A binder for this site on the DnaA-like protein from Chryseobacterium sp. has to satisfy an extended strand, with backbone groups that need hydrogen-bond partners and side chains that mix hydrophobic and charged character, alongside the helical surfaces next to it. All complexes described here are models, and the binding outcomes are predicted from them rather than measured.

Target sequence: MEKHITIRIQMPLSLAEMAIHAACIYYQTTPEELFGKSPNHEHSERKSLVYHLLKTECNMTVPEIARIAGTSRQYVSYMLDRVDIRSRLYLSNACHYKNIHHIFTTLQKEQKKWMDQNSQ

Starting design, a 72-residue minibinder: SPFPVLKEATAPAETPEEAFRFVMEQLGERAASFDRREIADAIEDAMRELGNRPVRVNIRIGRYSIDLTFRA

In the starting model, the binder's first and third strands flank the target's N-terminal strand and pair with its backbone. Every replacement below is in the binder.

Round 1 combines R63Y, L68G and F70V. Binder R63 lies against target M11 and forms a salt bridge with target E17, while L68 and F70, on the third strand, contact target I7 and I5. With these replacements, predicted binding comes out weaker than for the starting design. The variant has no reliable placement on the target. Removing hydrophobic bulk and putting a flexible glycine in a pairing strand could both contribute, but the three effects cannot be separated.

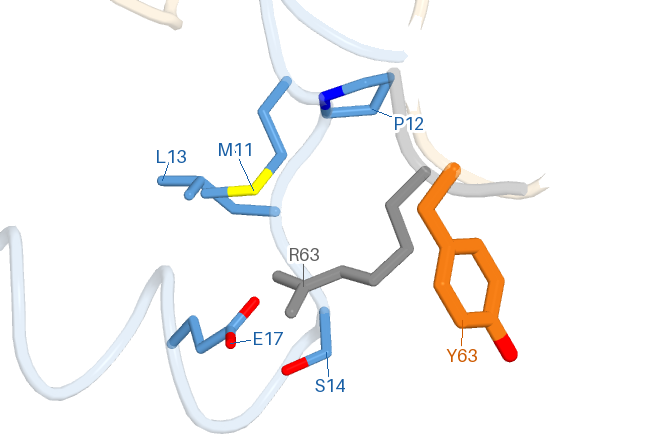
R63Y near target M11 and E17, with the old side chain in gray, the new one in orange and target residues in blue. Each close-up shows one of several predicted models, with close polar atoms joined by dashes; the discussion ignores those that don't recur across predictions.

Round 2 makes D67L, at a third-strand position whose backbone pairs with target R8. Applied to this binder, the replacement is predicted to be neutral for binding. Leucine keeps the hydrogen bond, which does not use the side chain, and binder N58 gains a contact with target N118. The negative charge seems dispensable.

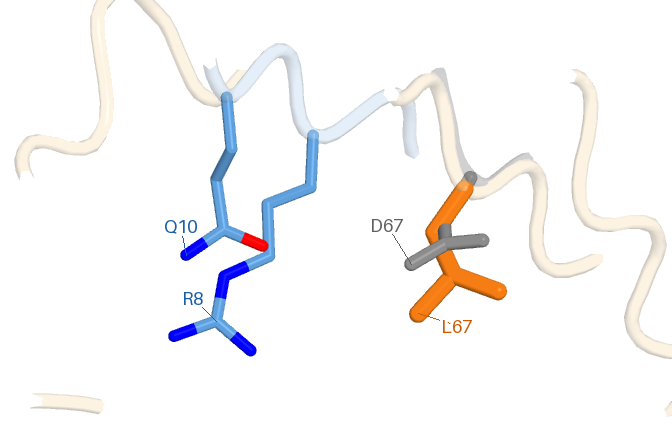
D67L beside target R8 and Q10.

Round 3 makes R63W, replacing the loop arginine that contacts target M11 and E17. For this variant, the modeled interface binds about as well as before. Tryptophan only grazes target Q10 and P12, and the salt bridge is gone, suggesting that this particular ion pair contributes little.

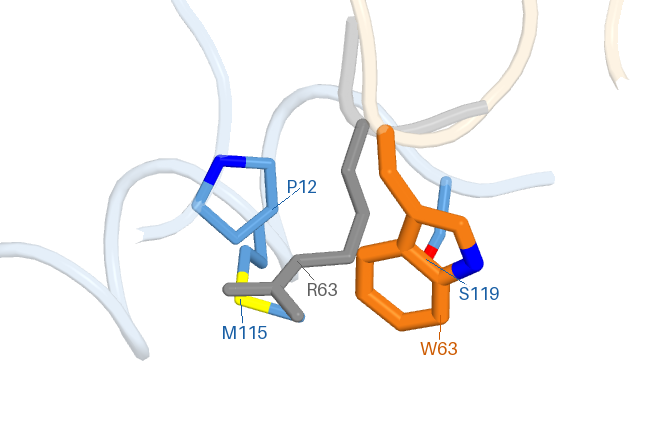
R63W with target P12, M115 and S119.

Round 4 makes L68V, shortening a side chain that rests on target I7. If this replacement is engineered into the binder, the target is expected to find it an essentially unchanged partner. The binder shifts, and V68 meets target I9. Binder L6 and K7 lose their backbone bonds to target I9 while binder V5 gains one to target L13, so losses and gains may cancel.

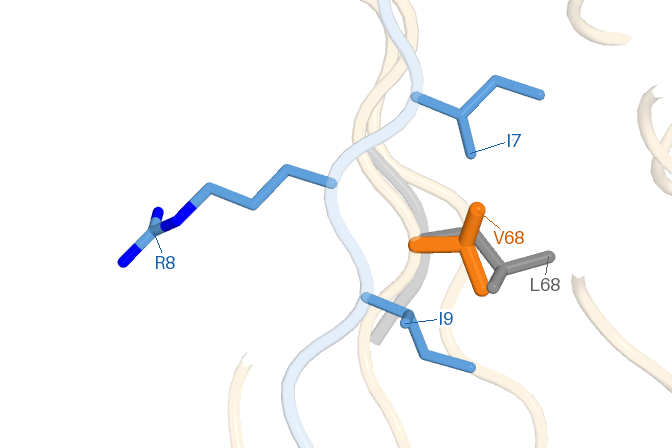
L68V beside target I7, R8 and I9.

Round 5 makes L6V in the first strand, where leucine both pairs with the backbone of target I9 and touches its side chain. With valine, computed binding comes out about equal to that of the starting design. The backbone bond persists and the side chain now contacts target M11, apparently trading one hydrophobic neighbor for another.

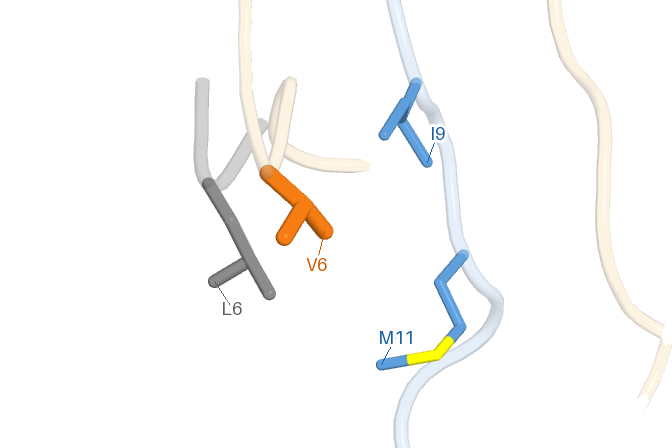
L6V beside target I9 and M11.

Round 6 combines F3L, F22L and F70N. Binder F3 sits against target P12, Q111 and W114; F22, in the first helix, covers target I5 and I7; and F70 also contacts target I5. Together, the replacements are predicted to be detrimental to binding. No dependable complex emerges. Losing three aromatic rings plausibly strips hydrophobic cover from both ends of the site, although no single one can be blamed.

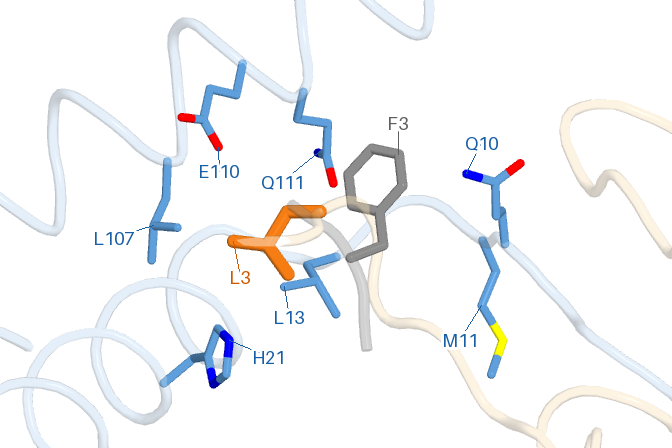
F3L among target Q10, M11, L13 and Q111.

Round 7 combines S1P, F3K and E14Y. Binder S1 hydrogen-bonds to target Q10, F3 contacts target P12, Q111 and W114, and E14 lies against target E2 and K3, bonding to the latter's backbone. For this variant, the interface is predicted to bind worse, and the model cannot place the binder with confidence. A charged lysine may suit the ring's surroundings poorly, though two native hydrogen bonds are also at risk.

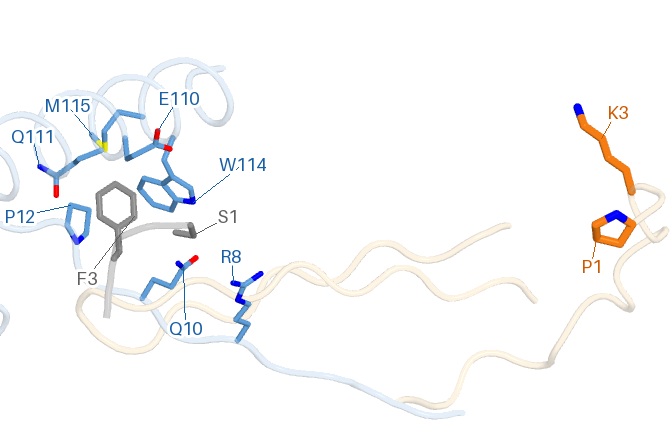
F3K and S1P near target Q10, P12, Q111 and W114.

Round 8 makes L50A, trimming a loop residue that leans on target K3. The target is expected to find this binder a looser partner, and its position becomes uncertain. Leucine may shield the aliphatic part of the lysine or support the binder's own fold; one lost contact does not fully explain the result.

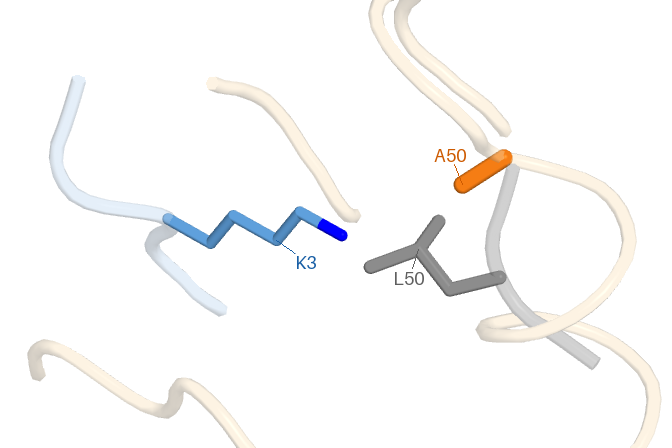
L50A beside target K3.

Round 9 combines F3Y, R60Q and S65A. Binder F3 contacts target P12, Q111 and W114, R60 brushes target M115, and S65 pairs with the backbone of target Q10. With this set, predicted binding comes out about equal to that of the starting design. Y3 stays against target Q111 and W114 and hydrogen-bonds to the Q111 backbone. Binder A65 keeps its pairing and reaches target W114, while Q60 makes only glancing contacts. Retaining both the ring and the strand pairing probably explains the tolerance.

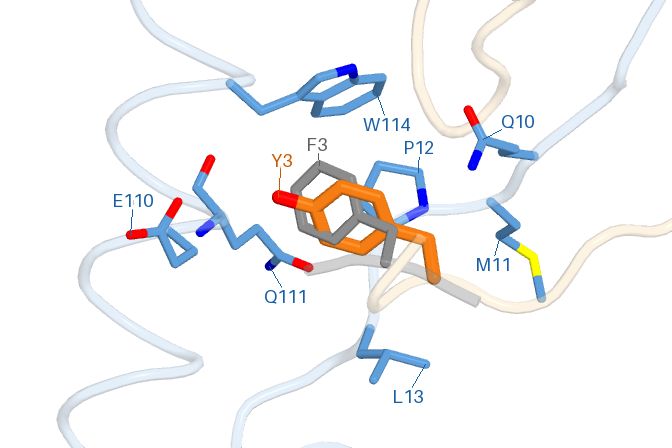
F3Y near target P12, Q111 and W114.

Round 10 combines A13S, E14S and F70Y. Binder A13 and E14 both hydrogen-bond to the backbone of target K3, and F70 contacts target I5. Applied together, these replacements are predicted to be detrimental, with no well-defined binding mode. The serines might loosen the loop, or the tyrosine hydroxyl might fit badly beside the isoleucine; this variant does not distinguish the possibilities.

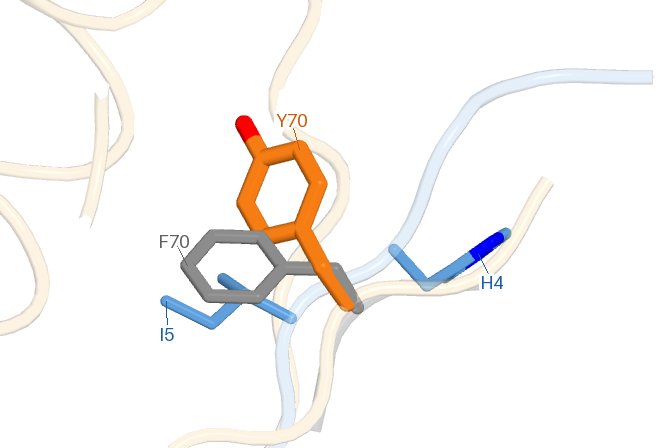
F70Y beside target H4 and I5.

Round 11 makes P4R in the first strand, where proline rests against target L13. For this variant, the interface is predicted to bind far better, and it becomes the best design so far. R4 forms a backbone hydrogen bond with target M11 and a salt bridge with target E17. Binder P2 also gains hydrogen bonds to target L13 and Q111. Proline has no amide hydrogen to donate, so replacing it probably lets the strand pairing extend toward the binder's N-terminus, with the positive charge complementing the nearby glutamate. P4R is carried forward.

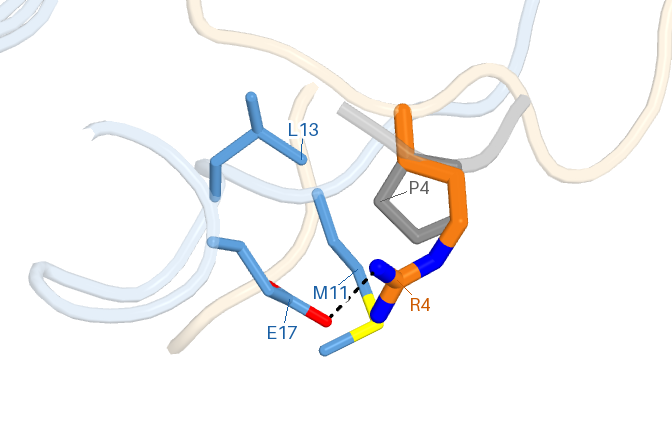
P4R with target M11, L13 and E17.

Round 12 combines F3R, R4E and L6E. Binder F3 now nestles among target Q10, M11, P12, Q111, W114 and M115; R4 bonds to target M11 and E17; and L6 contacts target I9 and M11. If these replacements are engineered in, the target is expected to find the binder a far looser partner than the best design so far. None of the three new residues holds a consistent contact, and binder P2 loses its hold on target L107, E110 and Q111. Likely causes are charges in two hydrophobic positions and repulsion between binder E4 and target E17.

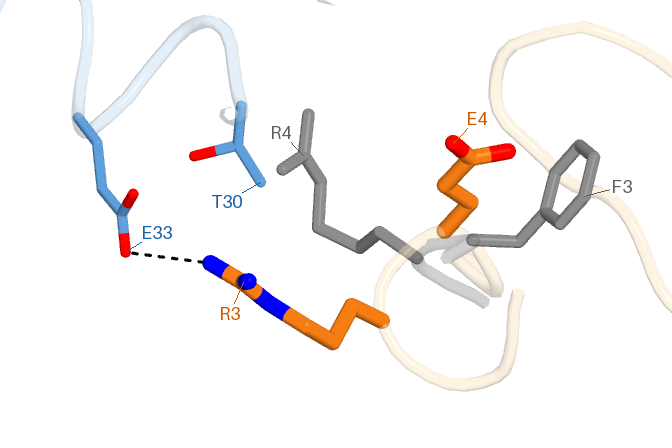
F3R and R4E, with target T30 and E33.

Round 13 combines S1D, F3N and I66P. Binder S1 lightly touches target L13, H21 and L107, F3 lies between the target's strand and its C-terminal helix, and I66 contacts target I7. With these changes, predicted binding comes out much weaker than for the best design so far, and no credible arrangement is found. Asparagine cannot supply the ring's surface, and proline tends to disrupt a strand, so either could be responsible.

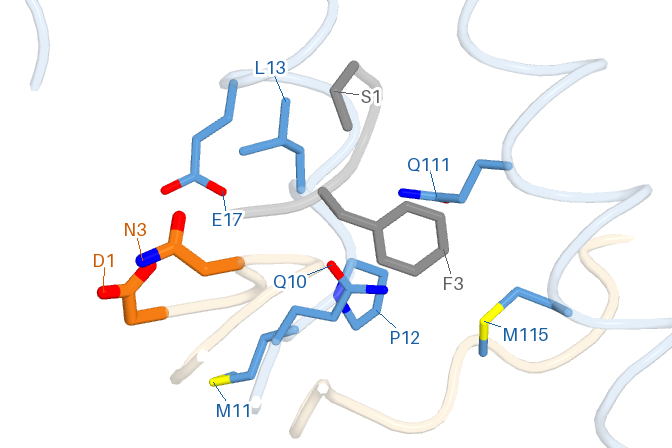
F3N and S1D near target M11, P12, L13 and Q111.

Round 14 combines F3Y, R60Y and I66D. Binder F3 occupies the same niche, R60 contacts target M115 and N118 and bonds to the M115 backbone, and I66 rests on target I7. The combination is predicted to be strongly detrimental, leaving the binder's placement unresolved. Tyrosine at position 3 is tolerated in round 9, albeit in another background, so suspicion falls more on the other two, especially an aspartate facing target I7.

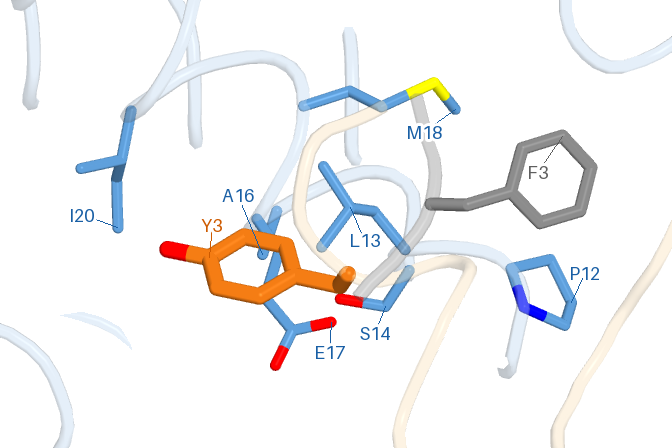
F3Y near target P12, L13 and E17.

Round 15 makes E14A. This loop glutamate contacts target K3 and hydrogen-bonds to its backbone, but also sits near the like charge of target E2. For the variant, the modeled interface binds essentially no differently. Alanine barely reaches target K3, so relief of repulsion may offset the lost contacts, or neither may matter much.

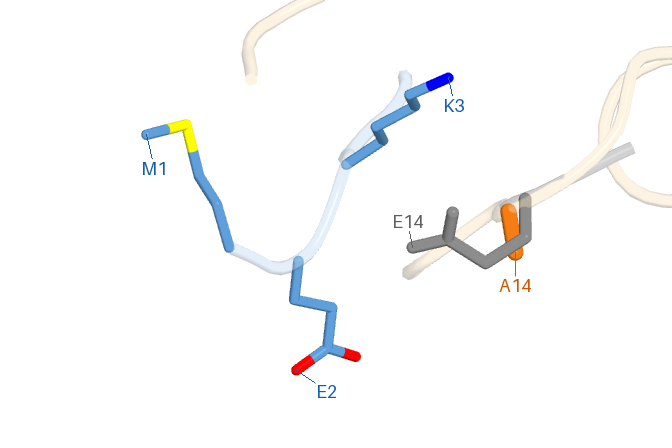
E14A with target M1, E2 and K3.

Round 16 combines R30Y, N58F and D67L. Binder R30 skims target I9, N58 on the second strand touches target W114, and D67 pairs with target R8 while also touching W114. The target is expected to find this variant a tighter partner, making it the best design so far. F58 spreads over target W114, M115 and N118, and its backbone hydrogen-bonds to N118. Binder L67 retains the aspartate's contacts, and Y30 has no persistent ones. A larger nonpolar surface against the target helix is the likely benefit, although no replacement is isolated here. All three are carried forward.

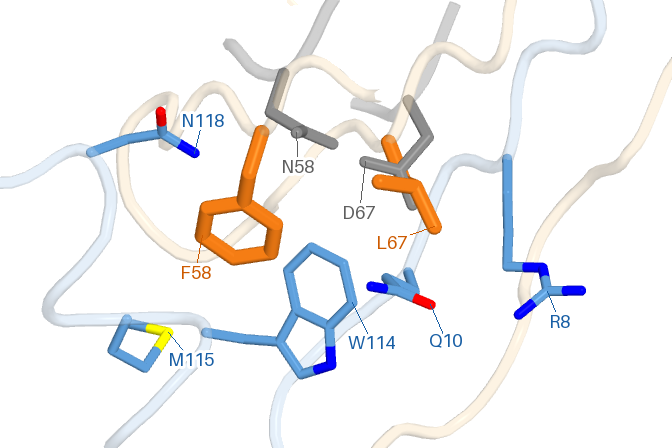
D67L and N58F with target R8, W114, M115 and N118.

Round 17 makes A72V at the binder's C-terminus, which only fleetingly meets target M1, E2 and K3. With valine, computed binding comes out about equal to that of the best design so far. V72 settles against target M1, but a contact between two chain ends, both probably mobile, seems to add little.

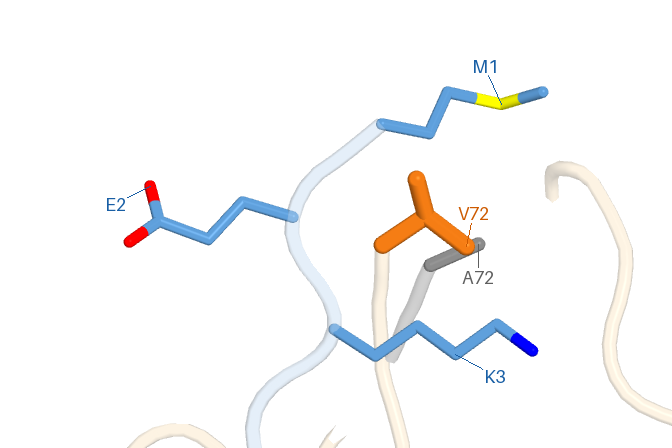
A72V beside target M1, E2 and K3.

Round 18 makes F58D, replacing the ring that covers target W114, M115 and N118. Applied to this binder, the replacement is predicted to be highly detrimental. D58 keeps no stable contact, and the binder adopts a different pose. Because neutral asparagine is accommodated here in earlier designs, the loss probably reflects the cost of a charge beside this hydrophobic patch as well as the missing ring.

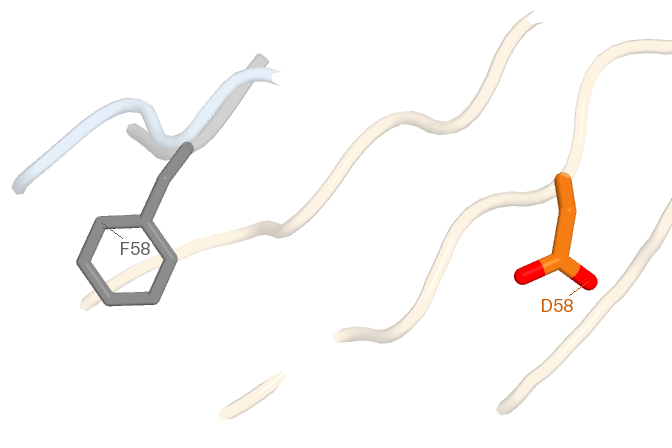
F58D, with no target residue close enough to be drawn.

Round 19 combines A11S, A13I and I66M. Binder A11 and A13 pair with the backbones of target I5 and K3, and I66 contacts target I7. For this variant, the interface is predicted to bind worse than in the best design so far. Both backbone bonds disappear: S11 hardly touches target H4 and I5, and I13 moves onto target I7. Binder M66 only skirts target I9 through M11. The pattern suggests that the strands slip out of alignment, without showing which replacement drives it.

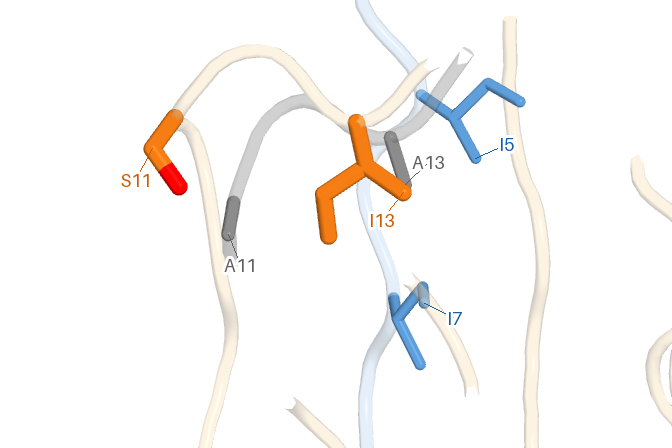
A13I and A11S with target I5 and I7.

The best design overall is that of round 16, carrying P4R, R30Y, N58F and D67L. Its interface is modeled with confidence, and it is predicted to bind far better than the starting design.

Final sequence: SPFRVLKEATAPAETPEEAFRFVMEQLGEYAASFDRREIADAIEDAMRELGNRPVRVFIRIGRYSILLTFRA

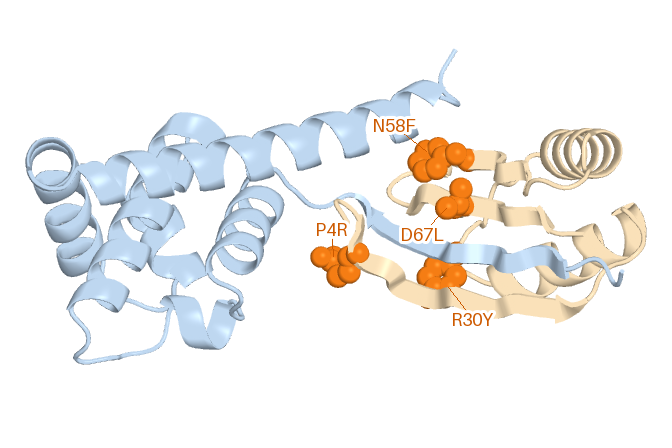
The whole final complex, with the target in pale blue, the binder in pale orange and the side chains that differ from the start as orange spheres.

The predictions favor a binder that pairs with both edges of the target's N-terminal strand, through binder positions 2 to 13 on one side and 65 to 71 on the other. At binder position 4 they favor arginine, which offers both a backbone donor to target M11 and a positive charge to target E17. Hydrophobic side chains at binder positions 6, 22, 27, 66, 68 and 70 cover target I5, I7, I9 and M11, with valine tolerated at 6 or 68, and leucine is preferred to alanine at 50, beside target K3. Aromatic rings at binder positions 3 and 58 engage the helix bearing target W114 and M115. Binder positions 14, 63, 67 and 72 appear more forgiving.

The models argue against proline at binder position 4 and aspartate at 58. On the weaker evidence of combined replacements, they also disfavor an acidic residue at 4, loss of the ring at 3, charged or strand-breaking residues facing the target's isoleucines, and changes that disturb the pairing at 11 and 13.